Scientist: The target is an HPt domain-containing protein from Pseudomonadota, possibly just one domain of it, and the binder is a nanobody.

Target: MARGEETNPVHSGGIEPALAFALADGMVELTRMLSDLAFDLASDPATLRRHMHGLQAVDRITQAQLAMAEVLRSADSSEARLAAITLDGLAQDLATKLHGYRNVPVSDQN

Starting nanobody: QVQLQESGGGLVQTGGSLRLSCKASGRTFSTFLTAWSRQAPGKQREFVASILVSFGVTYYSGSVKGRFTVSRDNAKETVYLQMNDLKPEDSAVYYCAALSSGSVIEDIDEYDYWGRGTQVTVSS

Predicted starting complex, target first:
């Protein structure tokens, strides 16, 4: 559908910076909601013990969401953005996905 | 890998106060709980206090509850232990430890990462 001279500037130029910041803000708000839930549940030691693995998953989700929000806010190159991620599992996963998408011609991605 | 470094230990009189710091660094999902433990000569290590790093929920052993406060500063990646009304029985090497997955809060033997420790000595 989209093409080179057809390259819709928005489509071929990537995400609009204003939208990226709005998405980052949305991710931070979701993180805050999850953190409030986790705080309430973990305040009861019996609940924490019973649901330790689930609360650890929420912790990983919230940290990953904050890291991705920072990537969306960054003006740096894709490589510099990923290098700044301190969550090694997330950094590796995103790097793998980025590499995978870069190996698919743009015309085929439409 | 999480790396932990304690500071703030020293000599203090009975009834005094100290604040310990535990600086965490590293790239990992592994820091779920950060805990303080202590070990006095000839005794086993014992749990002191812990905090869920992302959520700020705190837990205390009975022996320190009401006197010690654990807190954190996310910007500095640091967890603190404020120790008030110190007693000679609080004298020990204090260790910072981090738990990444699947353990009981008070089972310090199952924590994944440990600092080198900082000595606290409370004189009579």
């Amino acid at each position: 559908m989209a093409r080179g001279e057809e390259t819709n500037p928005v489509h071929s130029g990537g995400i609009e910076p204003a939208l990226a910041f709005a998405l980052a803000d949305g991710m931070v708000e979701l993180t805050r909601m999850l953190s409030d839930l986790a705080f309430d549940l973990a305040s009861d030691p019996a609940t924490l013990r019973r649901h330790m693995h689930g609360l650890q998953a929420v912790d990983r989700i919230t940290q990953a969401q904050l890291a991705m929000a920072e990537v969306l806010r960054s003006a740096d190159s894709s490589e510099a953005r990923l290098a700044a991620i301190t969550l090694d599992g997330l950094a590796q996963d995103l790097a793998t996905k980025l590499h995978g998408y870069r190996n698919v011609p743009v015309s085929d991605q439409n | 890998q999480v790396q932990l470094q304690e500071s703030g230990g020293g000599l203090v009189q009975t009834g005094g106060s100290l604040r310990l710091s535990c600086k965490a660094s590293g790239r990992t999902f592994s820091t779920f709980l950060t805990a303080w433990s202590r070990q006095a000569p000839g005794k086993q290590r014992e749990f002191v206090a812990s905090i869920l790093v992302s959520f700020g929920v705190t837990y205390y052993s009975g022996s320190v509850k009401g006197r010690f406060t654990v807190s954190r500063d996310n910007a500095k990646e640091t967890v603190y232990l404020q120790m008030n009304d110190l007693k000679p029985e609080d004298s020990a090497v204090y260790y910072c430890a981090a738990l990444s997955s699947g353990s009981v809060i008070e089972d310090i033997d199952e924590y994944d990462y440990w600092g080198r420790g900082t000595q606290v000595t409370v004189s009579s």

Where does it sit?

Colleague: On a mostly helical surface spanning target Ser35 to Gln63, with a loop at Thr86 to Asp88 alongside. Numbering is sequential along each chain, not by an antibody scheme. Every structure and outcome here is a computer prediction, not a measurement.

Scientist: The first mutant has serine in place of Gly56, a CDR2 residue that grazes target Phe39. How does it compare with the starting design, our baseline?

Colleague: It is predicted to bind worse. No reliable pose emerges; perhaps the loop needs glycine's flexibility.

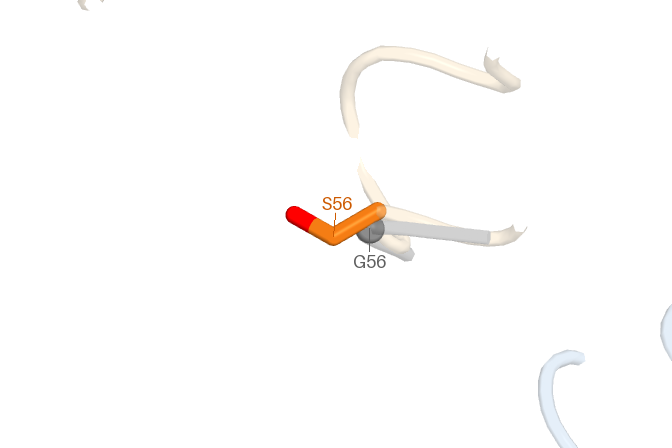
Serine in place of Gly56, with the old residue gray and the new one orange; target residues, blue in these close-ups, are too distant to appear. Only one of the repeated predictions is pictured each time, with dashes for its possible hydrogen bonds; only those that persist from model to model count as bonds in the text.

Scientist: Phe55 in CDR2 rests against target Ser35, Ala38, Val58 and Asp59. Is leucine in its place deleterious?

Colleague: Yes, by the prediction, and the complex becomes uncertain. Leucine is also hydrophobic, but probably fills that patch less well than a broad ring.

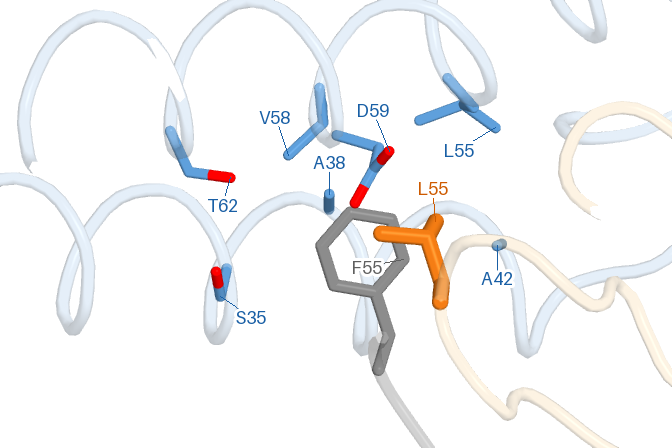
Leucine in place of Phe55, with target residues including Ser35, Ala38, Val58 and Asp59.

Scientist: Take arginine in place of Ser54 in CDR2, together with asparagine in place of Ser101 in CDR3. Ser54 hydrogen-bonds to target Asp59, while Ser101 brushes target Gln56. Is binding increased, decreased or unchanged?

Colleague: Greatly increased in the model, so this becomes the baseline. Arg54 forms a salt bridge with target Asp59 and lies against Gln63; Asn101 only skims target Gln56 and Arg60. The charge pairing is a plausible cause, but the two substitutions share the credit.

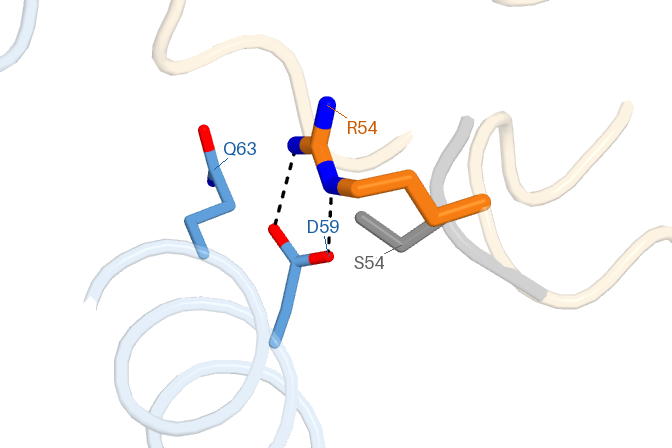
Arginine in place of Ser54, with target Asp59 and Gln63.

Scientist: Val57 in CDR2 contacts target Phe39 and Ala42. Is glutamine in its place harmful or helpful?

Colleague: Helpful, the prediction says, and it joins the baseline. Gln57 keeps both contacts, reaches target Ser43 and hydrogen-bonds to the backbone of Phe39. Its length and polar tip seem to suit this spot. Elsewhere, binder Phe32 and Ile105 pick up packing, while Gly102 loses a hydrogen bond.

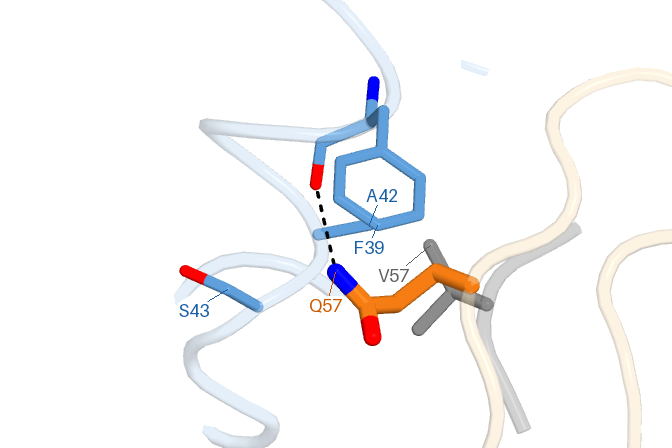
Glutamine in place of Val57, with target Phe39, Ala42 and Ser43.

Scientist: Is complex formation favoured or disfavoured by leucine in place of Arg54, the partner of target Asp59 and Gln63?

Colleague: Disfavoured, as modelled. Leu54 meets target Thr62 instead, and binder Phe29 loses its hold on target Gln63 and Leu87. Leucine cannot form the salt bridge, which suggests that arginine offers more than bulk.

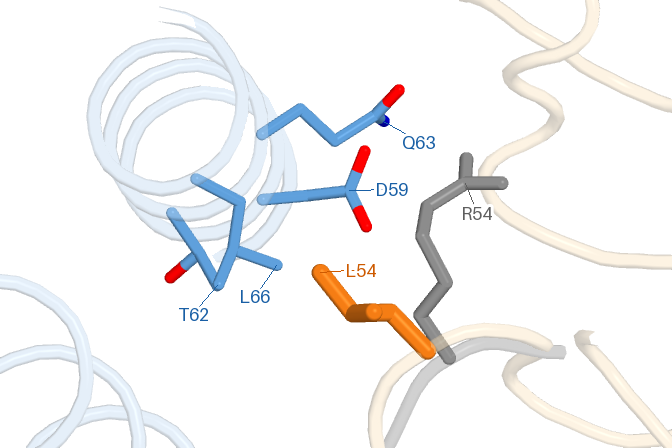
Leucine in place of Arg54, with target Asp59, Thr62, Gln63 and Leu66.

Scientist: Leu52 in CDR2 makes only glancing contact with target Ala42. With alanine in its place, how does the mutant compare?

Colleague: It is expected to bind far worse, with no dependable placement. So faint a contact doesn't explain that; the leucine may brace the binder's own loops.

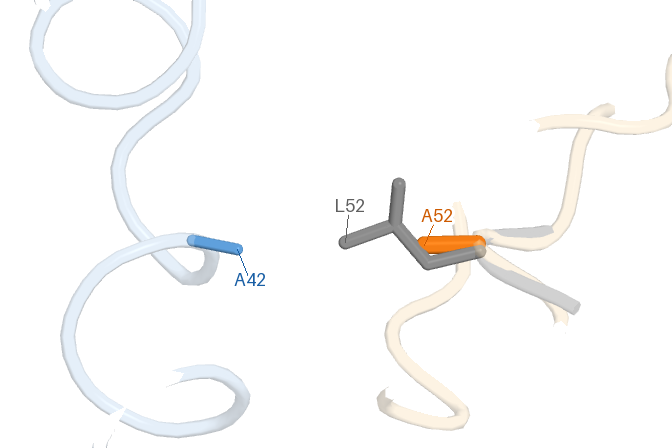
Alanine in place of Leu52, overlaid on the baseline pose, with target Ala42.

Scientist: Asn101 just reaches target Gln56. Is aspartate in its place deleterious?

Colleague: Yes, it is predicted to be. Asp101 gains a salt bridge with target Arg60, but binder Ile105 slips off target Pro45. Possibly the negative charge is unwelcome near target Asp59, or costs too much to strip of water.

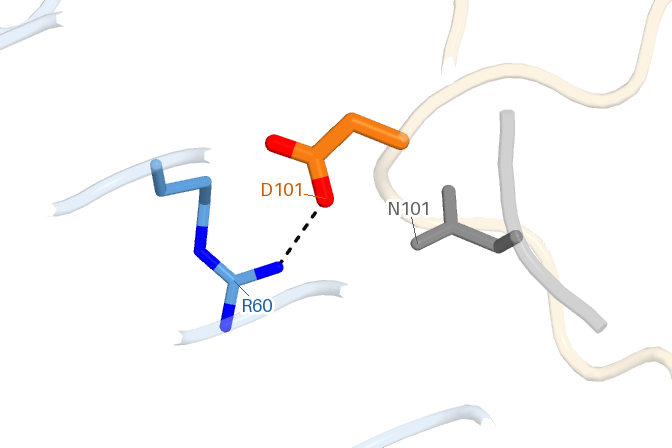
Aspartate in place of Asn101, with target Arg60 and the baseline binder overlaid on the new pose.

Scientist: Consider serine in place of Arg27 and glutamine in place of Phe32, both in CDR1. Arg27 forms a salt bridge with target Asp88; Phe32 nestles among target Leu48, Met52, Leu55, Gln56 and Asp59. How would you classify the effect?

Colleague: Predicted binding is sharply decreased, and the model cannot settle on a complex. Losing either the charge pair or the ring's hydrophobic packing could be responsible.

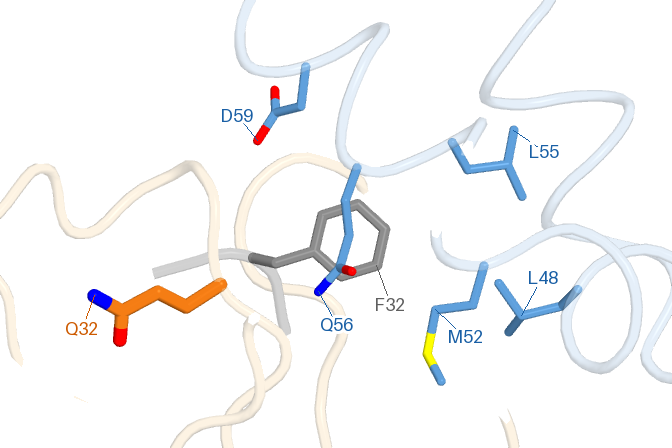
Glutamine in place of Phe32, with target Leu48, Met52, Leu55, Gln56 and Asp59.

Scientist: Ser100 in CDR3 has a backbone hydrogen bond with target Gln56. Does tyrosine in its place harm or help?

Colleague: It harms, according to the model. Tyr100 hardly meets that glutamine, and although binder Gly102 regains a bond to it, Phe29 and Phe32 both lose contacts. The bulky ring may shift how the binder sits.

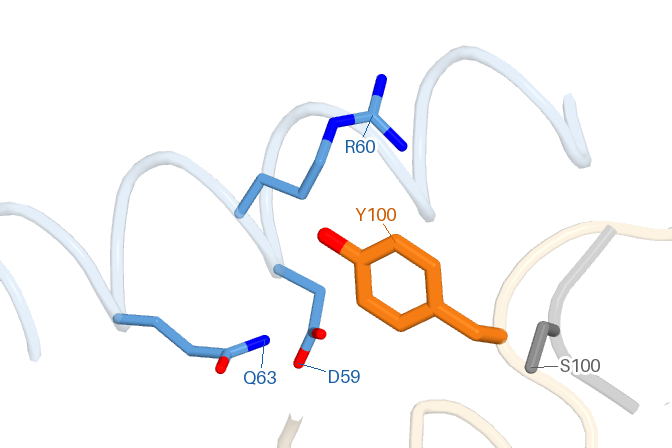
Tyrosine in place of Ser100, with target Asp59, Arg60 and Gln63.

Scientist: Gly56 still sits at the fringe of target Phe39. Does aspartate in its place favour the complex?

Colleague: It is strongly disfavoured in the prediction, leaving no trustworthy pose. Since serine also loses, this position probably tolerates side chains poorly, and a charge may add to the cost.

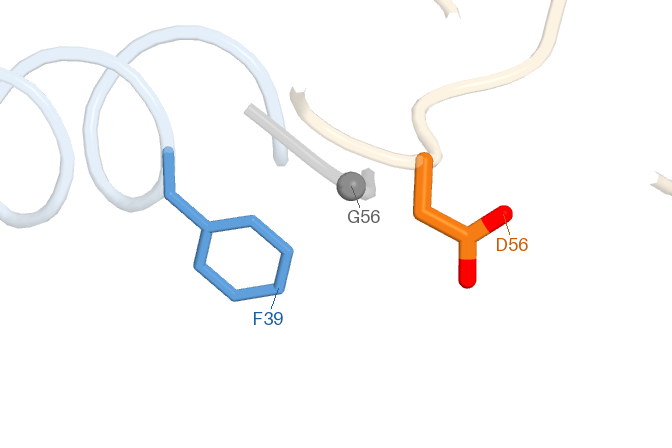
Aspartate in place of Gly56, with target Phe39.

Scientist: Ile105 in CDR3 leans on target Pro45 and Leu48. How does valine in its place compare?

Colleague: It is predicted to bind comparably, so the baseline stands. Val105 merely brushes target His53, but binder Leu52 gains packing on target Leu48, and Arg54 and Asn101 gain hydrogen bonds. These may offset the lost contacts.

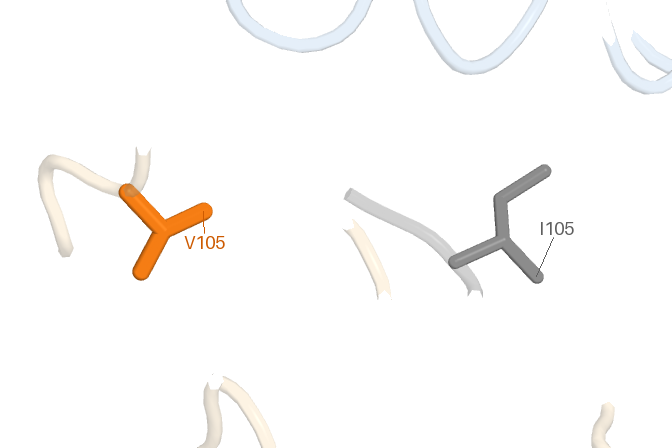
Valine in place of Ile105, with the baseline binder overlaid on the new pose and no target residue near enough to show.

Scientist: Ser103 in CDR3 lightly touches target Arg49 and Met52. Is phenylalanine in its place deleterious?

Colleague: Yes, severely so in the model. Phe103 packs against target His53, but binder Phe32 loses target Leu48, and binder Tyr59 and Ile105 lose target Pro45. The ring seems to gain its contact by displacing others.

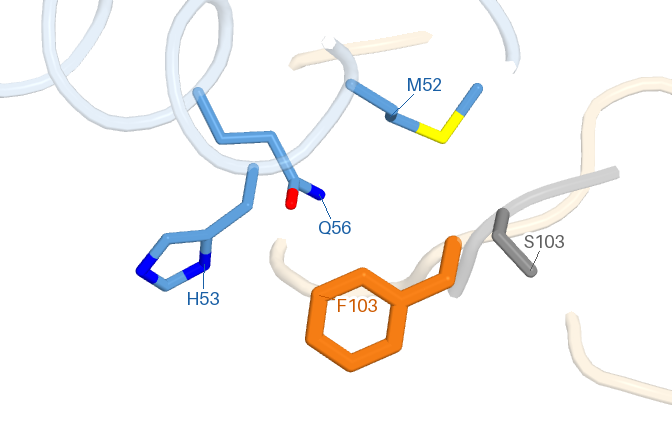
Phenylalanine in place of Ser103, with target Met52, His53 and Gln56.

Scientist: Thr31 in CDR1 has slight contact with target Asp59. Does tryptophan in its place raise binding, lower it or leave it unchanged?

Colleague: It lowers predicted binding. Trp31 finds no lasting partner, and binder Phe29 loses target Gln63, Thr86 and Leu87. The added bulk probably disturbs CDR1.

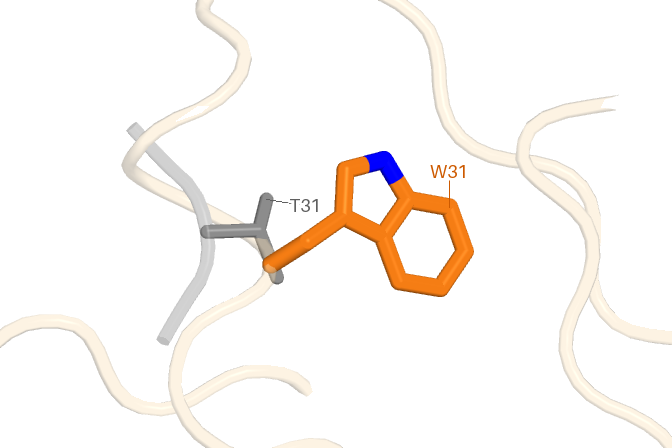
Tryptophan in place of Thr31, with no target residue close enough to show.

Scientist: Suppose tyrosine goes in place of both Phe29 and Phe32. Phe29 contacts target Thr86 and Leu87, with a backbone hydrogen bond to Gln63; Phe32 occupies the patch around target Met52 and Leu55. Harmful or helpful?

Colleague: Very harmful, the model suggests, and no convincing arrangement remains. Each ring gains only a hydroxyl, which may be hard to fit or bury against nonpolar neighbours. Neither substitution can be blamed individually.

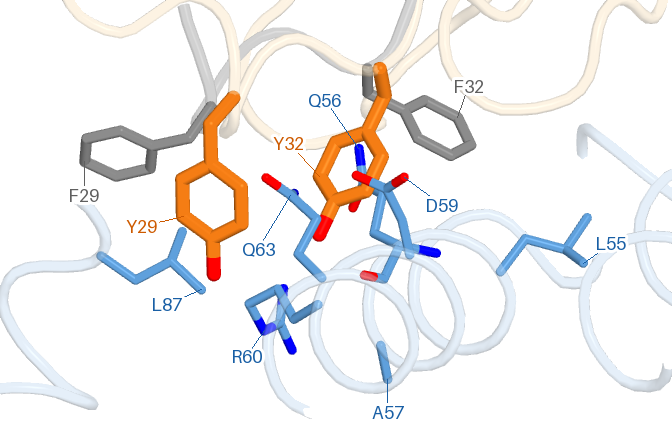
Tyrosine in place of Phe29 and Phe32, overlaid on the baseline pose, with target residues including Leu55, Gln56, Gln63 and Leu87.

Scientist: Glu106 in CDR3 forms a salt bridge with target Arg49. Is the complex favoured or disfavoured by aspartate in its place?

Colleague: Favoured in the prediction, making this the new baseline. Yet Asp106 has no consistent target contact, and binder Ile105 loses its packing. Instead, binder Leu99 meets target Met52, while Asn101 packs against target Gln56 and hydrogen-bonds to Asp59. The shorter side chain may let CDR3 settle into a better fit.

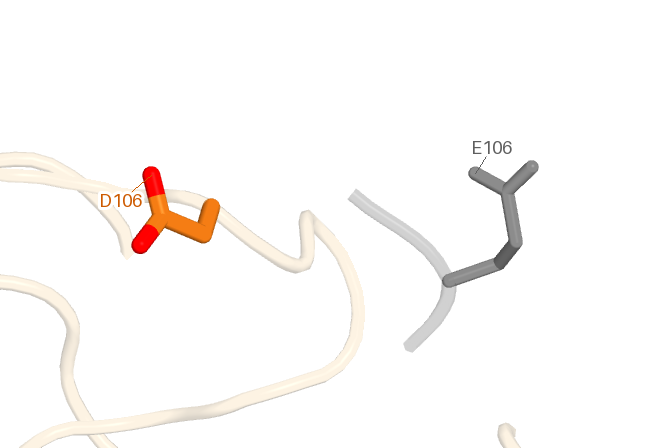
Aspartate in place of Glu106, with the previous baseline overlaid on the new pose and no target residue within drawing range.

Scientist: Phe55 still covers target Ser35, Ala38, Val58 and Asp59. With arginine in its place, how does the mutant compare?

Colleague: It is predicted to bind far worse, with no credible pose. Despite the nearby aspartate, this patch seems to want the ring, since neither leucine nor arginine matches it.

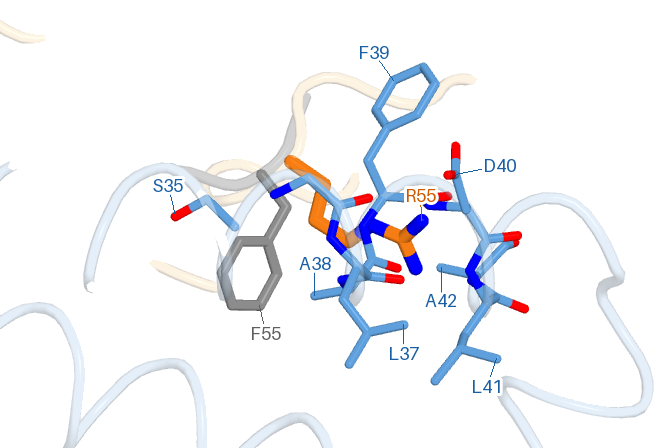
Arginine in place of Phe55, overlaid on the baseline pose, with target residues including Ser35, Ala38, Phe39 and Ala42.

Scientist: Which design is best overall?

Colleague: The one carrying Arg54, Gln57, Asn101 and Asp106. It is predicted to bind far better than the start, with a confidently modelled interface.

Its sequence: QVQLQESGGGLVQTGGSLRLSCKASGRTFSTFLTAWSRQAPGKQREFVASILVRFGQTYYSGSVKGRFTVSRDNAKETVYLQMNDLKPEDSAVYYCAALSNGSVIDDIDEYDYWGRGTQVTVSS

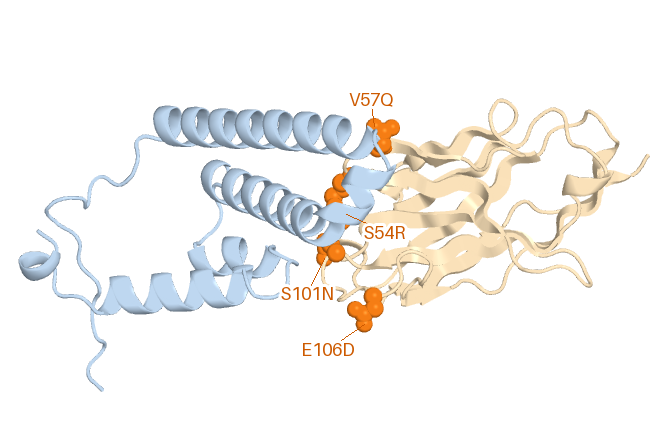
The final complex, with the target pale blue, the binder pale orange and the side chains that differ from the start as orange spheres.

Scientist: So what does this target want from a binder?

Colleague: The predictions favour phenylalanine at binder position 55, over target Ala38 and Val58. They also favour leaving CDR1 intact, with Phe32 on target Leu48, Met52 and Leu55, Phe29 on target Leu87, and Arg27 paired with target Asp88, though those three are only changed in pairs.

Polar partners complete the interface: binder Arg54 for target Asp59, binder Gln57 for the backbone of target Phe39, and a neutral Asn101 beside target Gln56, Asp59 and Arg60. Binder Leu52 and Gly56 look worth keeping despite their sparse contacts, while position 105 accepts isoleucine or valine.

The predictions argue against large aromatics at binder positions 31, 100 and 103, and against pursuing salt bridges for their own sake. The mutant that gains one at 101 fares worse, whereas the one that gives one up at 106 fares better.